Target, a DUF4279 domain-containing protein from an unclassified Pseudomonas: MINKKYYIVSAIYAKGDNLNPEEVSSALRLTPTETRSKGALKFLPNGEEIVAPIGLWELREESYSESLDEFIVELIRKYHLIGERKSSLSSVEEFFLDLFISVVSYSDTDTNLVFTLRPDTIVKMNEIGIPIKFTINISADG

Starting design, a 64-residue minibinder: MKGKKSITFVLTKDEDGKIFLEVTLNGTDEYATFEWNPEEQEFELISKSDDADFVLSIFNKMFN

The two are predicted to dock like this:
């Protein structure tokens, strides 16, 4: 069996009007790559102001993997995603895992690409108790 | 025709602990929604758009 290679952008998101990023970092024992508070100002190059509509805590990384099953299981382990999250996350209104997956090893037809998730992997994904969104991009090179 | 296709899967759990998977072909109205059967360890189709052939094809390749 030939393993497929994946380029994966993963992100853990926590959002909330009253989100406290330090509280989220401490509760998860993780260091975010980006945080912002609701109401924070950002100026676009054209002079327009954008006001952050909600507080955000984001831990984003990019990596390559030969197996979605192994990547997801390792991601769950290293980010401590299984377990109850207590009242220290009460300011978090939305908390989810987002995976953006690009297949980087394929034939000339993307209909021949095989990617699977085993049932035991899905059981582990179900144990984290937060929504998981994953998007798979299929490129057809002519 | 030729080009990129983007398929999004959203795995969620409702208040009763039931697990759902929604599969969407981005940029279209095409979708299929499944419920997880823990005894059989498989997703079972519960709803879909009128034309769902592509998302069902991708689902089958991913979870066959």
């Amino acid at each position: 069996m030939i393993n497929k290679k994946y380029y994966i952008v993963s992100a853990i998101y926590a959002k909330g009007d009253n989100l406290n990023p330090e509280e989220v970092s401490s509760a998860l024992r993780l260091t975010p790559t980006e945080t912002r508070s609701k109401g924070a100002l950002k100026f676009l190059p054209n002079g327009e102001e954008i006001v952050a509509p909600i507080g955000l805590w984001e831990l984003r990384e990019e990596s390559y993997s030969e197996s979605l099953d192994e990547f997801i299981v390792e991601l769950i382990r290293k980010y401590h995603l299984i377990g109850e999250r207590k009242s220290s996350l009460s300011s978090v209104e939305e908390f989810f895992l987002d995976l953006f997956i690009s297949v980087v090893s394929y034939s000339d037809t993307d209909t021949n690409l095989v990617f699977t998730l085993r049932p035991d992997t899905i059981v582990k994904m179900n144990e984290i108790g937060i929504p998981i969104k994953f998007t798979i991009n299929i490129s057809a090179d002519g | 025709m030729k080009g990129k296709k983007s398929i999004t899967f959203v795995l969620t759990k409702d208040e009763d602990g039931k697990i759902f998977l929604e599969v969407t072909l981005n940029g279209t109205d095409e979708y299929a929604t499944f419920e997880w059967n823990p005894e059989e360890q498989e997703f079972e189709l519960i709803s879909k758009s009128d034309d769902a052939d592509f998302v069902l094809s991708i689902f089958n390749k991913m979870f066959n």

The site centres on the target's strand from Ile132 to Ser139, with the helix around Ile122 to Asn126 and the loop around Phe115 to Leu117. In the starting design, the binder's first strand pairs with the target strand through backbone hydrogen bonds from Lys5, Ile7, Phe9 and Leu11. Binder residues Ile19, Trp36 and Phe43 face the target helix, while Met62 and Phe63, in the binder's own helix, reach the loop.

Nothing here was measured in a lab: every structure and every effect is a computed prediction. Each trial mutates the template, meaning the leading design at that point, and is compared with it.

Trial 1 is Lys2→Gly + Lys4→Met + Ser6→Pro, and predicted binding is weaker. Met4 lies more closely along target Asn137, Ile138 and Ser139 than the lysine did, but Pro6 loses the serine's hydrogen bond to Asn137, and binder Ile7 comes off Ile138. Position 2, in a loop, stays clear of the target. Proline lacks a backbone NH and fits strands poorly, making it a plausible but unproven cause. The starting design remains the template.

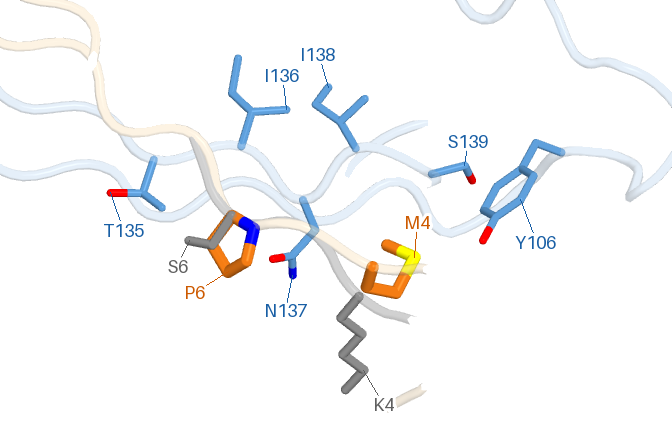
Lys4→Met and Ser6→Pro beside target Thr135 to Ser139, with old side chains in gray, new ones in orange and target residues in blue. In every panel, a dashed line is a polar contact in that particular model; the discussion ignores those that don't recur across predictions.

Trial 2, Val23→Ala, is expected to enhance affinity. Neither side chain at this second-strand position keeps a contact with the target. Elsewhere, binder Leu21 now meets target Phe134 and binder Phe54 meets Ile138, while Ser6 loses its hydrogen bond to Asn137. The smaller residue may let the binder settle differently against the hydrophobic side of the target strand. Ala23 joins the template.

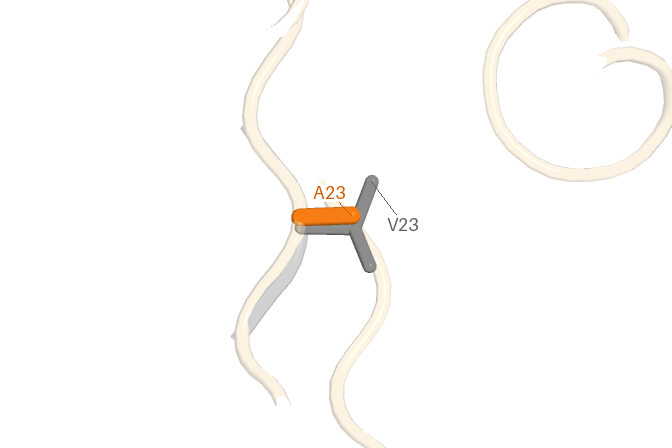
Val23→Ala, with no target residue near enough to draw.

Trial 3 makes Leu11→Met, which leaves the modelled interaction essentially unchanged. Methionine keeps the backbone bond to target Ile132 and the contact with Met125, though it gives up leucine's side-chain contact with Ile132. Either hydrophobic residue seems adequate between the target's strand and helix. Leu11 stays.

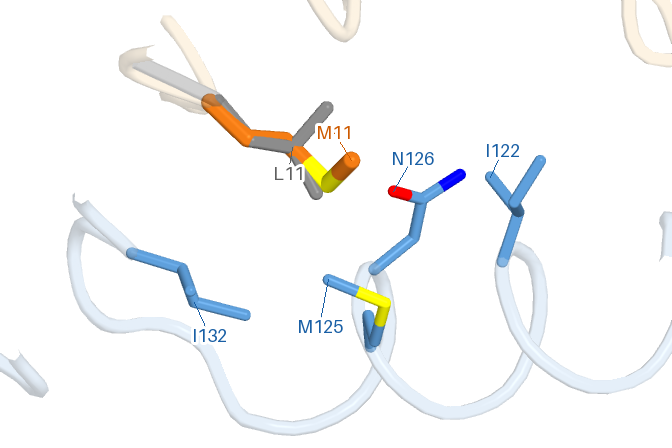
Leu11→Met among target Ile122, Met125, Asn126 and Ile132.

In trial 4, Phe43→Tyr, the modelled interaction gets stronger. The phenylalanine, on the fourth strand, rested against target Ile122; the tyrosine instead hydrogen-bonds to Asn126. Binder Trp36 also picks up target Val123, and Lys61 gains a backbone hydrogen bond to Thr116. The added hydroxyl appears to suit a spot where the target helix offers a polar amide beside its hydrophobic residues. Tyr43 is carried forward.

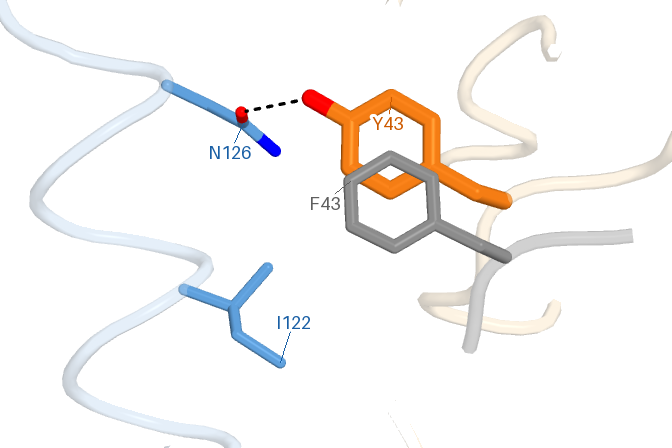
Phe43→Tyr next to target Ile122 and Asn126.

Trial 5, Gln41→Glu + Val55→Ala + Ser57→Asp, scores level with the template. Gln41 only grazed target Val123, and Glu41 loses even that. Helix positions 55 and 57 have no lasting target contact before or after, which may be why the set is tolerated despite its added negative charge. None of the mutations is kept.

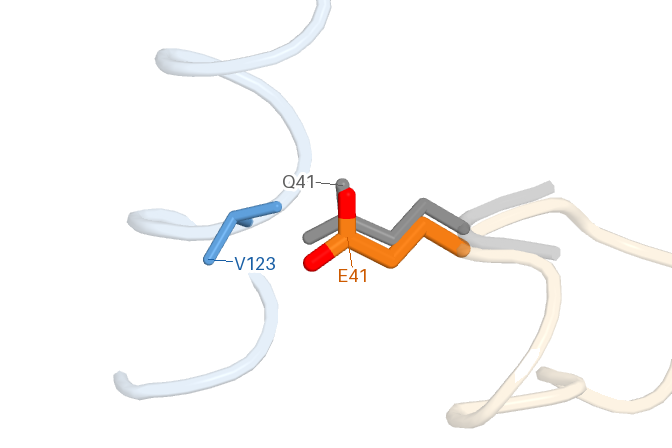
Gln41→Glu near target Val123.

Trial 6 combines Lys5→Glu + Phe9→His + Phe63→Tyr, and the design is far less likely to bind, by the model. No reliable placement is found for the binder, so its new contacts cannot be read. In the template, Lys5 pairs with the backbone of target Ile138, Phe9 lies against Phe134 and Ile136, and Phe63 against Leu117, Ile122 and Phe134. Bringing polar groups into that hydrophobic patch is a likely cost, although the charge reversal at position 5 cannot be excluded. The template stands.

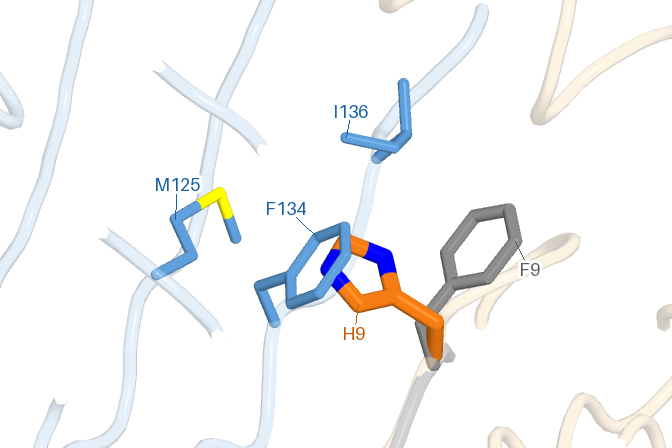
Phe9→His with target Met125, Phe134 and Ile136, the variant laid onto the earlier design's pose.

With Lys5→Arg in trial 7, predicted binding holds steady. Arginine keeps the positive charge and the backbone bond to target Ile138, which needs no particular side chain. Binder Ile58 gains a contact with target Leu113, to no evident benefit. The template keeps Lys5.

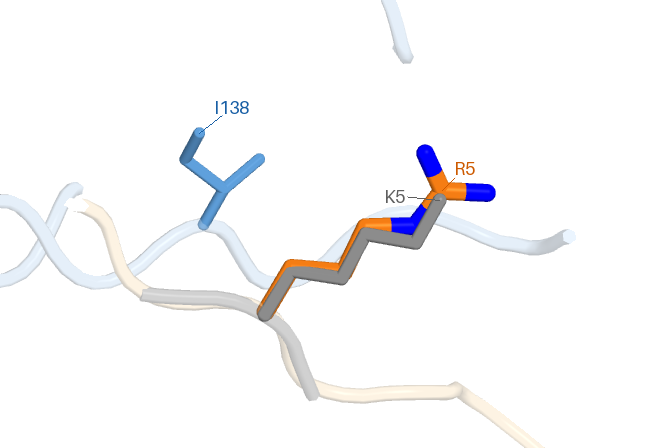
Lys5→Arg beside target Ile138.

Trial 8, Ile7→Tyr + Thr8→Tyr + Met62→Trp, is expected to reduce affinity sharply. Met62 reached target Val114, Phe115, Leu117, Phe134 and Ile136; tryptophan retains only Phe115 and the backbone bond to Leu117. Tyr7 still pairs with Ile136, but Tyr8 merely leans on Thr135, losing threonine's hydrogen bond there and its contact with Lys133. Binder Leu21, Phe54 and Lys61 lose contacts too. The large rings may prevent a close fit, though their effects cannot be separated. All are dropped.

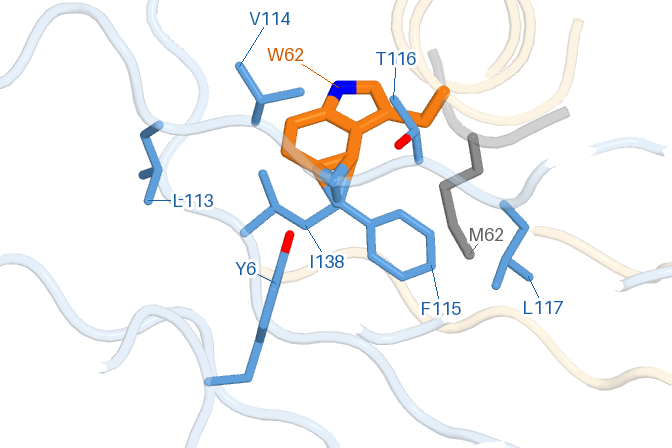
Met62→Trp with the target's Leu113 to Leu117 stretch, Tyr6 and Ile138.

Trial 9 is Lys4→Ser, and it makes no appreciable difference to predicted binding. At the start of the first strand, lysine brushes target Ile138, and serine brushes Ile138 and Ser139. The long charged side chain seems dispensable, but the mutation is not adopted here.

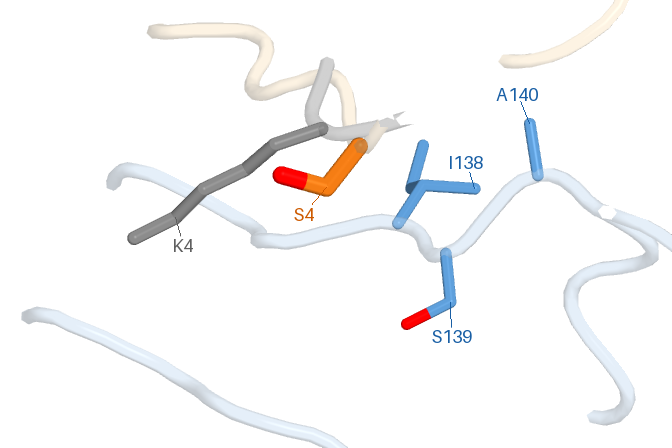
Lys4→Ser near target Ile138, Ser139 and Ala140.

For trial 10, Leu21→His + Tyr43→Phe + Ile58→Ala, predicted binding is much weaker. His21 no longer reaches target Phe134. Phe43 returns to Ile122 and gives up the hydrogen bond to Asn126, undoing the change made in trial 4. Ala58 is only just in reach of Val114, whereas isoleucine sat against both Val114 and Ile138. New contacts from binder Ser6, Ile7 and Trp36 do not compensate. Each mutation could contribute, and the template is unchanged.

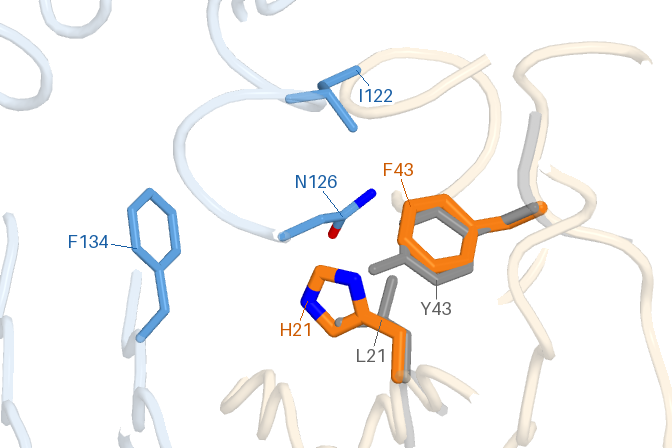
Tyr43→Phe and Leu21→His with target Ile122, Asn126 and Phe134.

Trial 11, Ile19→Tyr + Asn26→Gln + Lys61→Met, scores far below the template. Locally, little looks amiss: Tyr19 stays against target Asn126 and adds a hydrogen bond to its backbone, Gln26 skims Thr135 as asparagine did, and Met61 adds Val114 while keeping the bond to Thr116. However, binder Lys13 loses its own bond to the Asn126 backbone, and Leu21 and Phe54 come off the target strand, while Ser6 and Val10 gain contacts with it. Tyr19 may displace Lys13, but the contacts do not clearly explain so large a drop. The set is discarded.

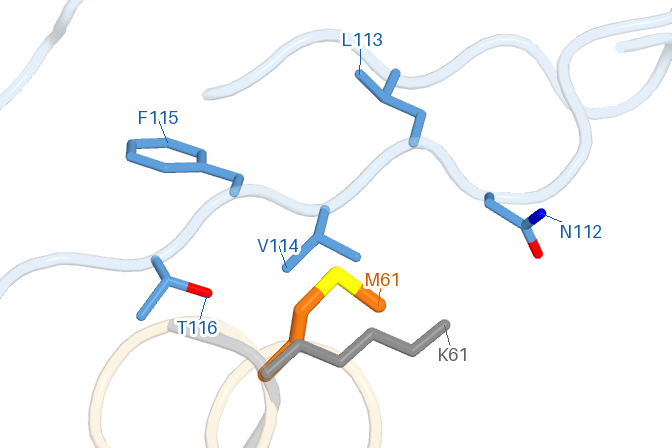
Lys61→Met along target Asn112 to Thr116.

In trial 12, Leu21→Glu, the modelled interaction gets weaker. Leucine sat against the ring of target Phe134, which glutamate hardly reaches. Binder Trp36 loses Val123 and Phe54 loses Ile138, although Ser6 regains its bond to Asn137. A carboxylate is probably costly to bury beside this hydrophobic patch, and the result with the polar His21 in trial 10 is consistent with that. Leu21 is retained.

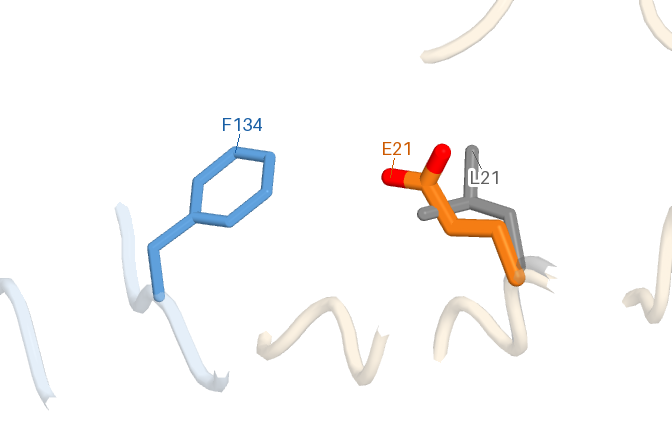
Leu21→Glu facing target Phe134.

Trial 13, Trp36→Thr, makes the design much less likely to bind, by the model. From the third strand, tryptophan covered target Ile122 and Val123; threonine reaches only Ile122. Its neighbours shift as well. Binder Lys13 and Tyr43 lose their hydrogen bonds to Asn126, Tyr43 moves toward Leu117 and Pro119, Ile19 meets Val123, and Phe54 leaves Ile138. The large indole probably both covers the target helix and holds nearby binder residues in register. Trp36 stays.

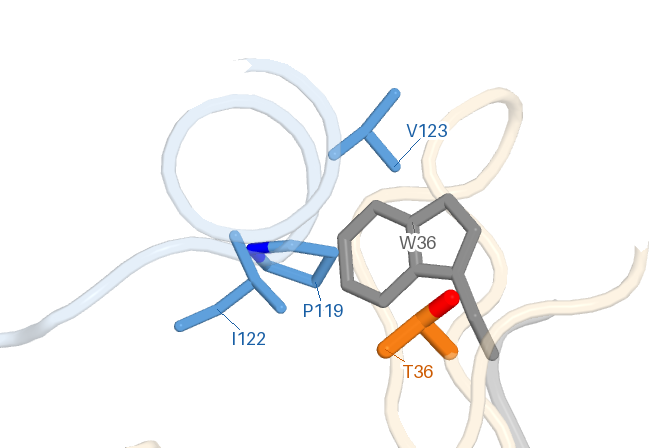
Trp36→Thr with target Pro119, Ile122 and Val123, the old binder laid onto the new pose.

Trial 14, Lys4→Ser + Ile7→Val + Met62→Val, scores on a par with the template. Ser4 lightly touches target Asn137 and Ile138, and Val7 preserves the backbone pairing with Ile136. Val62 keeps its backbone bond and a side-chain contact with Leu117 but loses the rest of methionine's reach, while binder Leu21 comes off Phe134 and Phe63 off Leu117. Those losses do not account for a level result, though it suggests that methionine's broad reach is not essential in this combination. Nothing is carried forward.

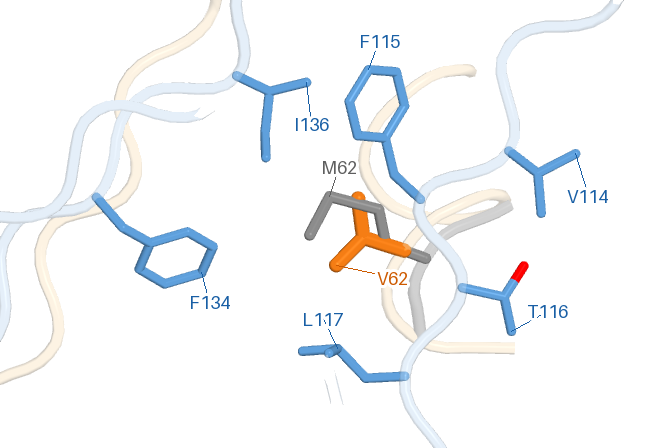
Met62→Val with target Val114 to Leu117, Phe134 and Ile136.

Ser47→Asp, in trial 15, is expected to leave affinity where it was. This fourth-strand position makes no persistent contact with the target as either residue, so the added charge presumably has little to act on. The template keeps Ser47.

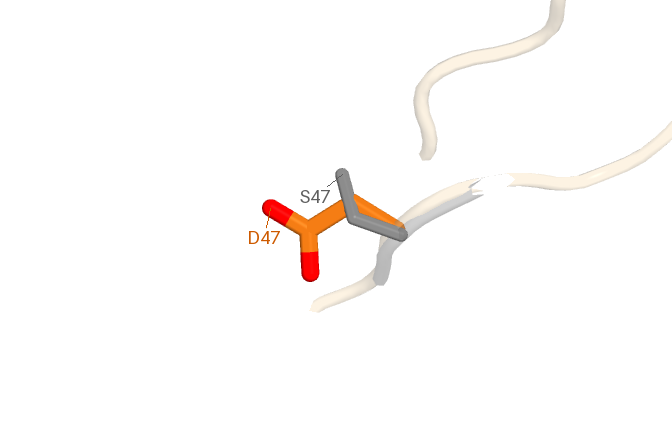
Ser47→Asp, with no target residue within drawing range.

Trial 16 is Lys4→Phe + Lys13→Val + Tyr43→Leu, and predicted binding is weaker. Phe4 gains a contact with target Ser139, but Val13 and Leu43 cannot make the side-chain hydrogen bonds that lysine and tyrosine formed with Asn126. Binder Ile19 leaves Asn126 too, and Lys61 loses its bond to Thr116, while Ile7 and Trp36 pick up Ile138 and Pro119. Losing the hold on Asn126 is a reasonable explanation, though no mutation is isolated. The template stays as it is.

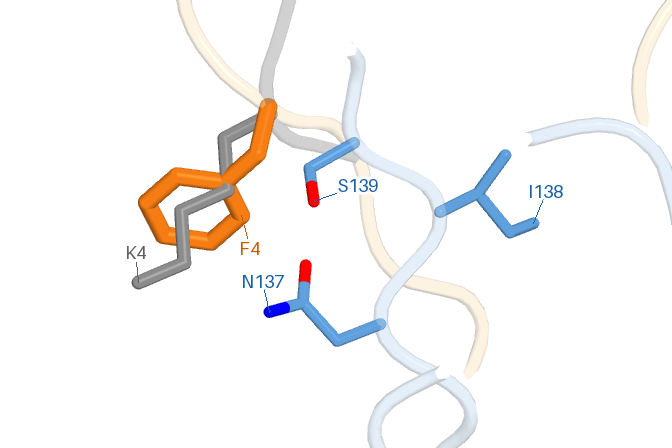
Lys4→Phe beside target Asn137, Ile138 and Ser139.

Trial 17, Asn26→Asp, has no clear effect on the modelled interaction. Both residues sit in a binder loop at the fringe of target Thr135, where exchanging an amide for a similarly sized acid seems to matter little. Asn26 remains.

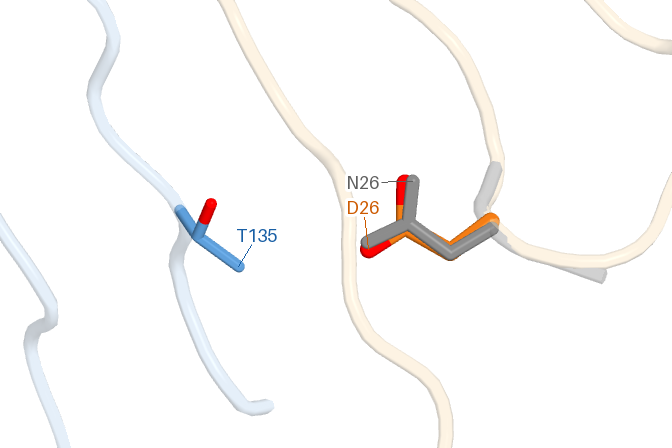
Asn26→Asp near target Thr135.

Trial 18, Lys4→Ser + Ile7→Val + Val10→Ile, is expected to enhance affinity. Ser4 now hydrogen-bonds to target Asn137, Val7 keeps the pairing with Ile136, and Ile10 grazes Ile132 and Lys133 just as valine did. In the binder helix, Ile58 moves from target Ile138 to Ile136, Lys61 adds a contact with Phe115 and a backbone-to-backbone bond with Thr116, and Phe63 leaves Leu117. Ser4 was neutral alone, and also alongside Val7 and Val62, but Ile10 was never tested separately, so the gain belongs to the combination. It becomes the template.

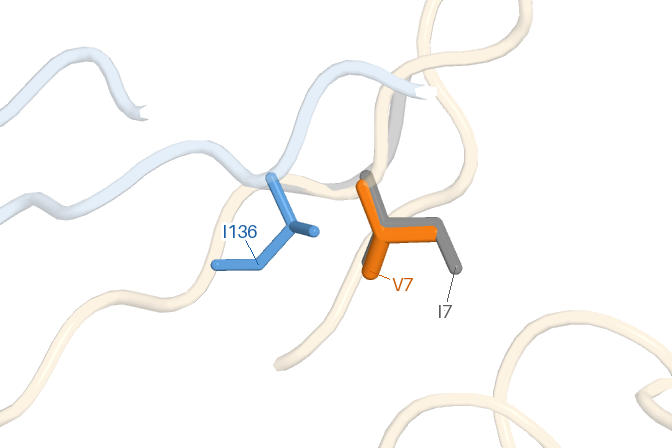
Ile7→Val beside target Ile136.

That design is the best overall. It carries Lys4→Ser + Ile7→Val + Val10→Ile + Val23→Ala + Phe43→Tyr, and its predicted binding is far stronger than the starting design's, with a confidently modelled interface.

Final design: MKGSKSVTFILTKDEDGKIFLEATLNGTDEYATFEWNPEEQEYELISKSDDADFVLSIFNKMFN

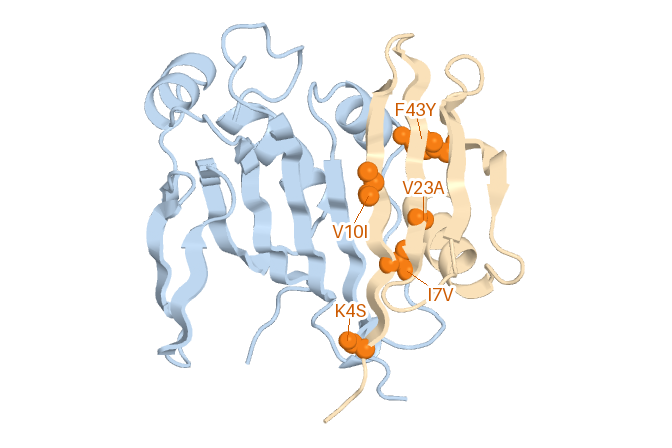
The final complex, with the target in pale blue, the binder in pale orange and side chains that differ from the start as orange spheres.

For this target, the predictions favor a binder strand that pairs with the backbone from Ile132 to Ala140, here through binder positions 3, 5, 7, 9 and 11. Small hydroxyl side chains at 4, 6 and 8 supply hydrogen bonds to target Asn137 and Thr135. The hydrophobic surface around target Phe134 and Ile136 is met by binder Phe9, Leu21, Ile58, Met62 and Phe63, with leucine or methionine at 11 against Met125. A small residue at 23 is preferred, apparently for indirect reasons.

On the target helix, the models favor a large aromatic at binder position 36 over Ile122 and Val123, and hydrogen-bonding partners for Asn126: tyrosine at 43 and probably lysine at 13. At the target loop, binder positions 61 and 62 bond to Thr116 and Leu117, and 62 tolerates valine in the combination tried.

The clearest changes to avoid are shrinking Trp36 to threonine, putting an acid at 21 and removing the Tyr43 hydroxyl. Proline in the pairing strand, polar groups at 9 and 63, alanine at 58 and larger aromatics at 7, 8, 19 or 62 are also suspect, though each was seen only alongside other mutations. Peripheral positions 26, 41, 47, 55 and 57 accept the substitutions tried with little predicted effect.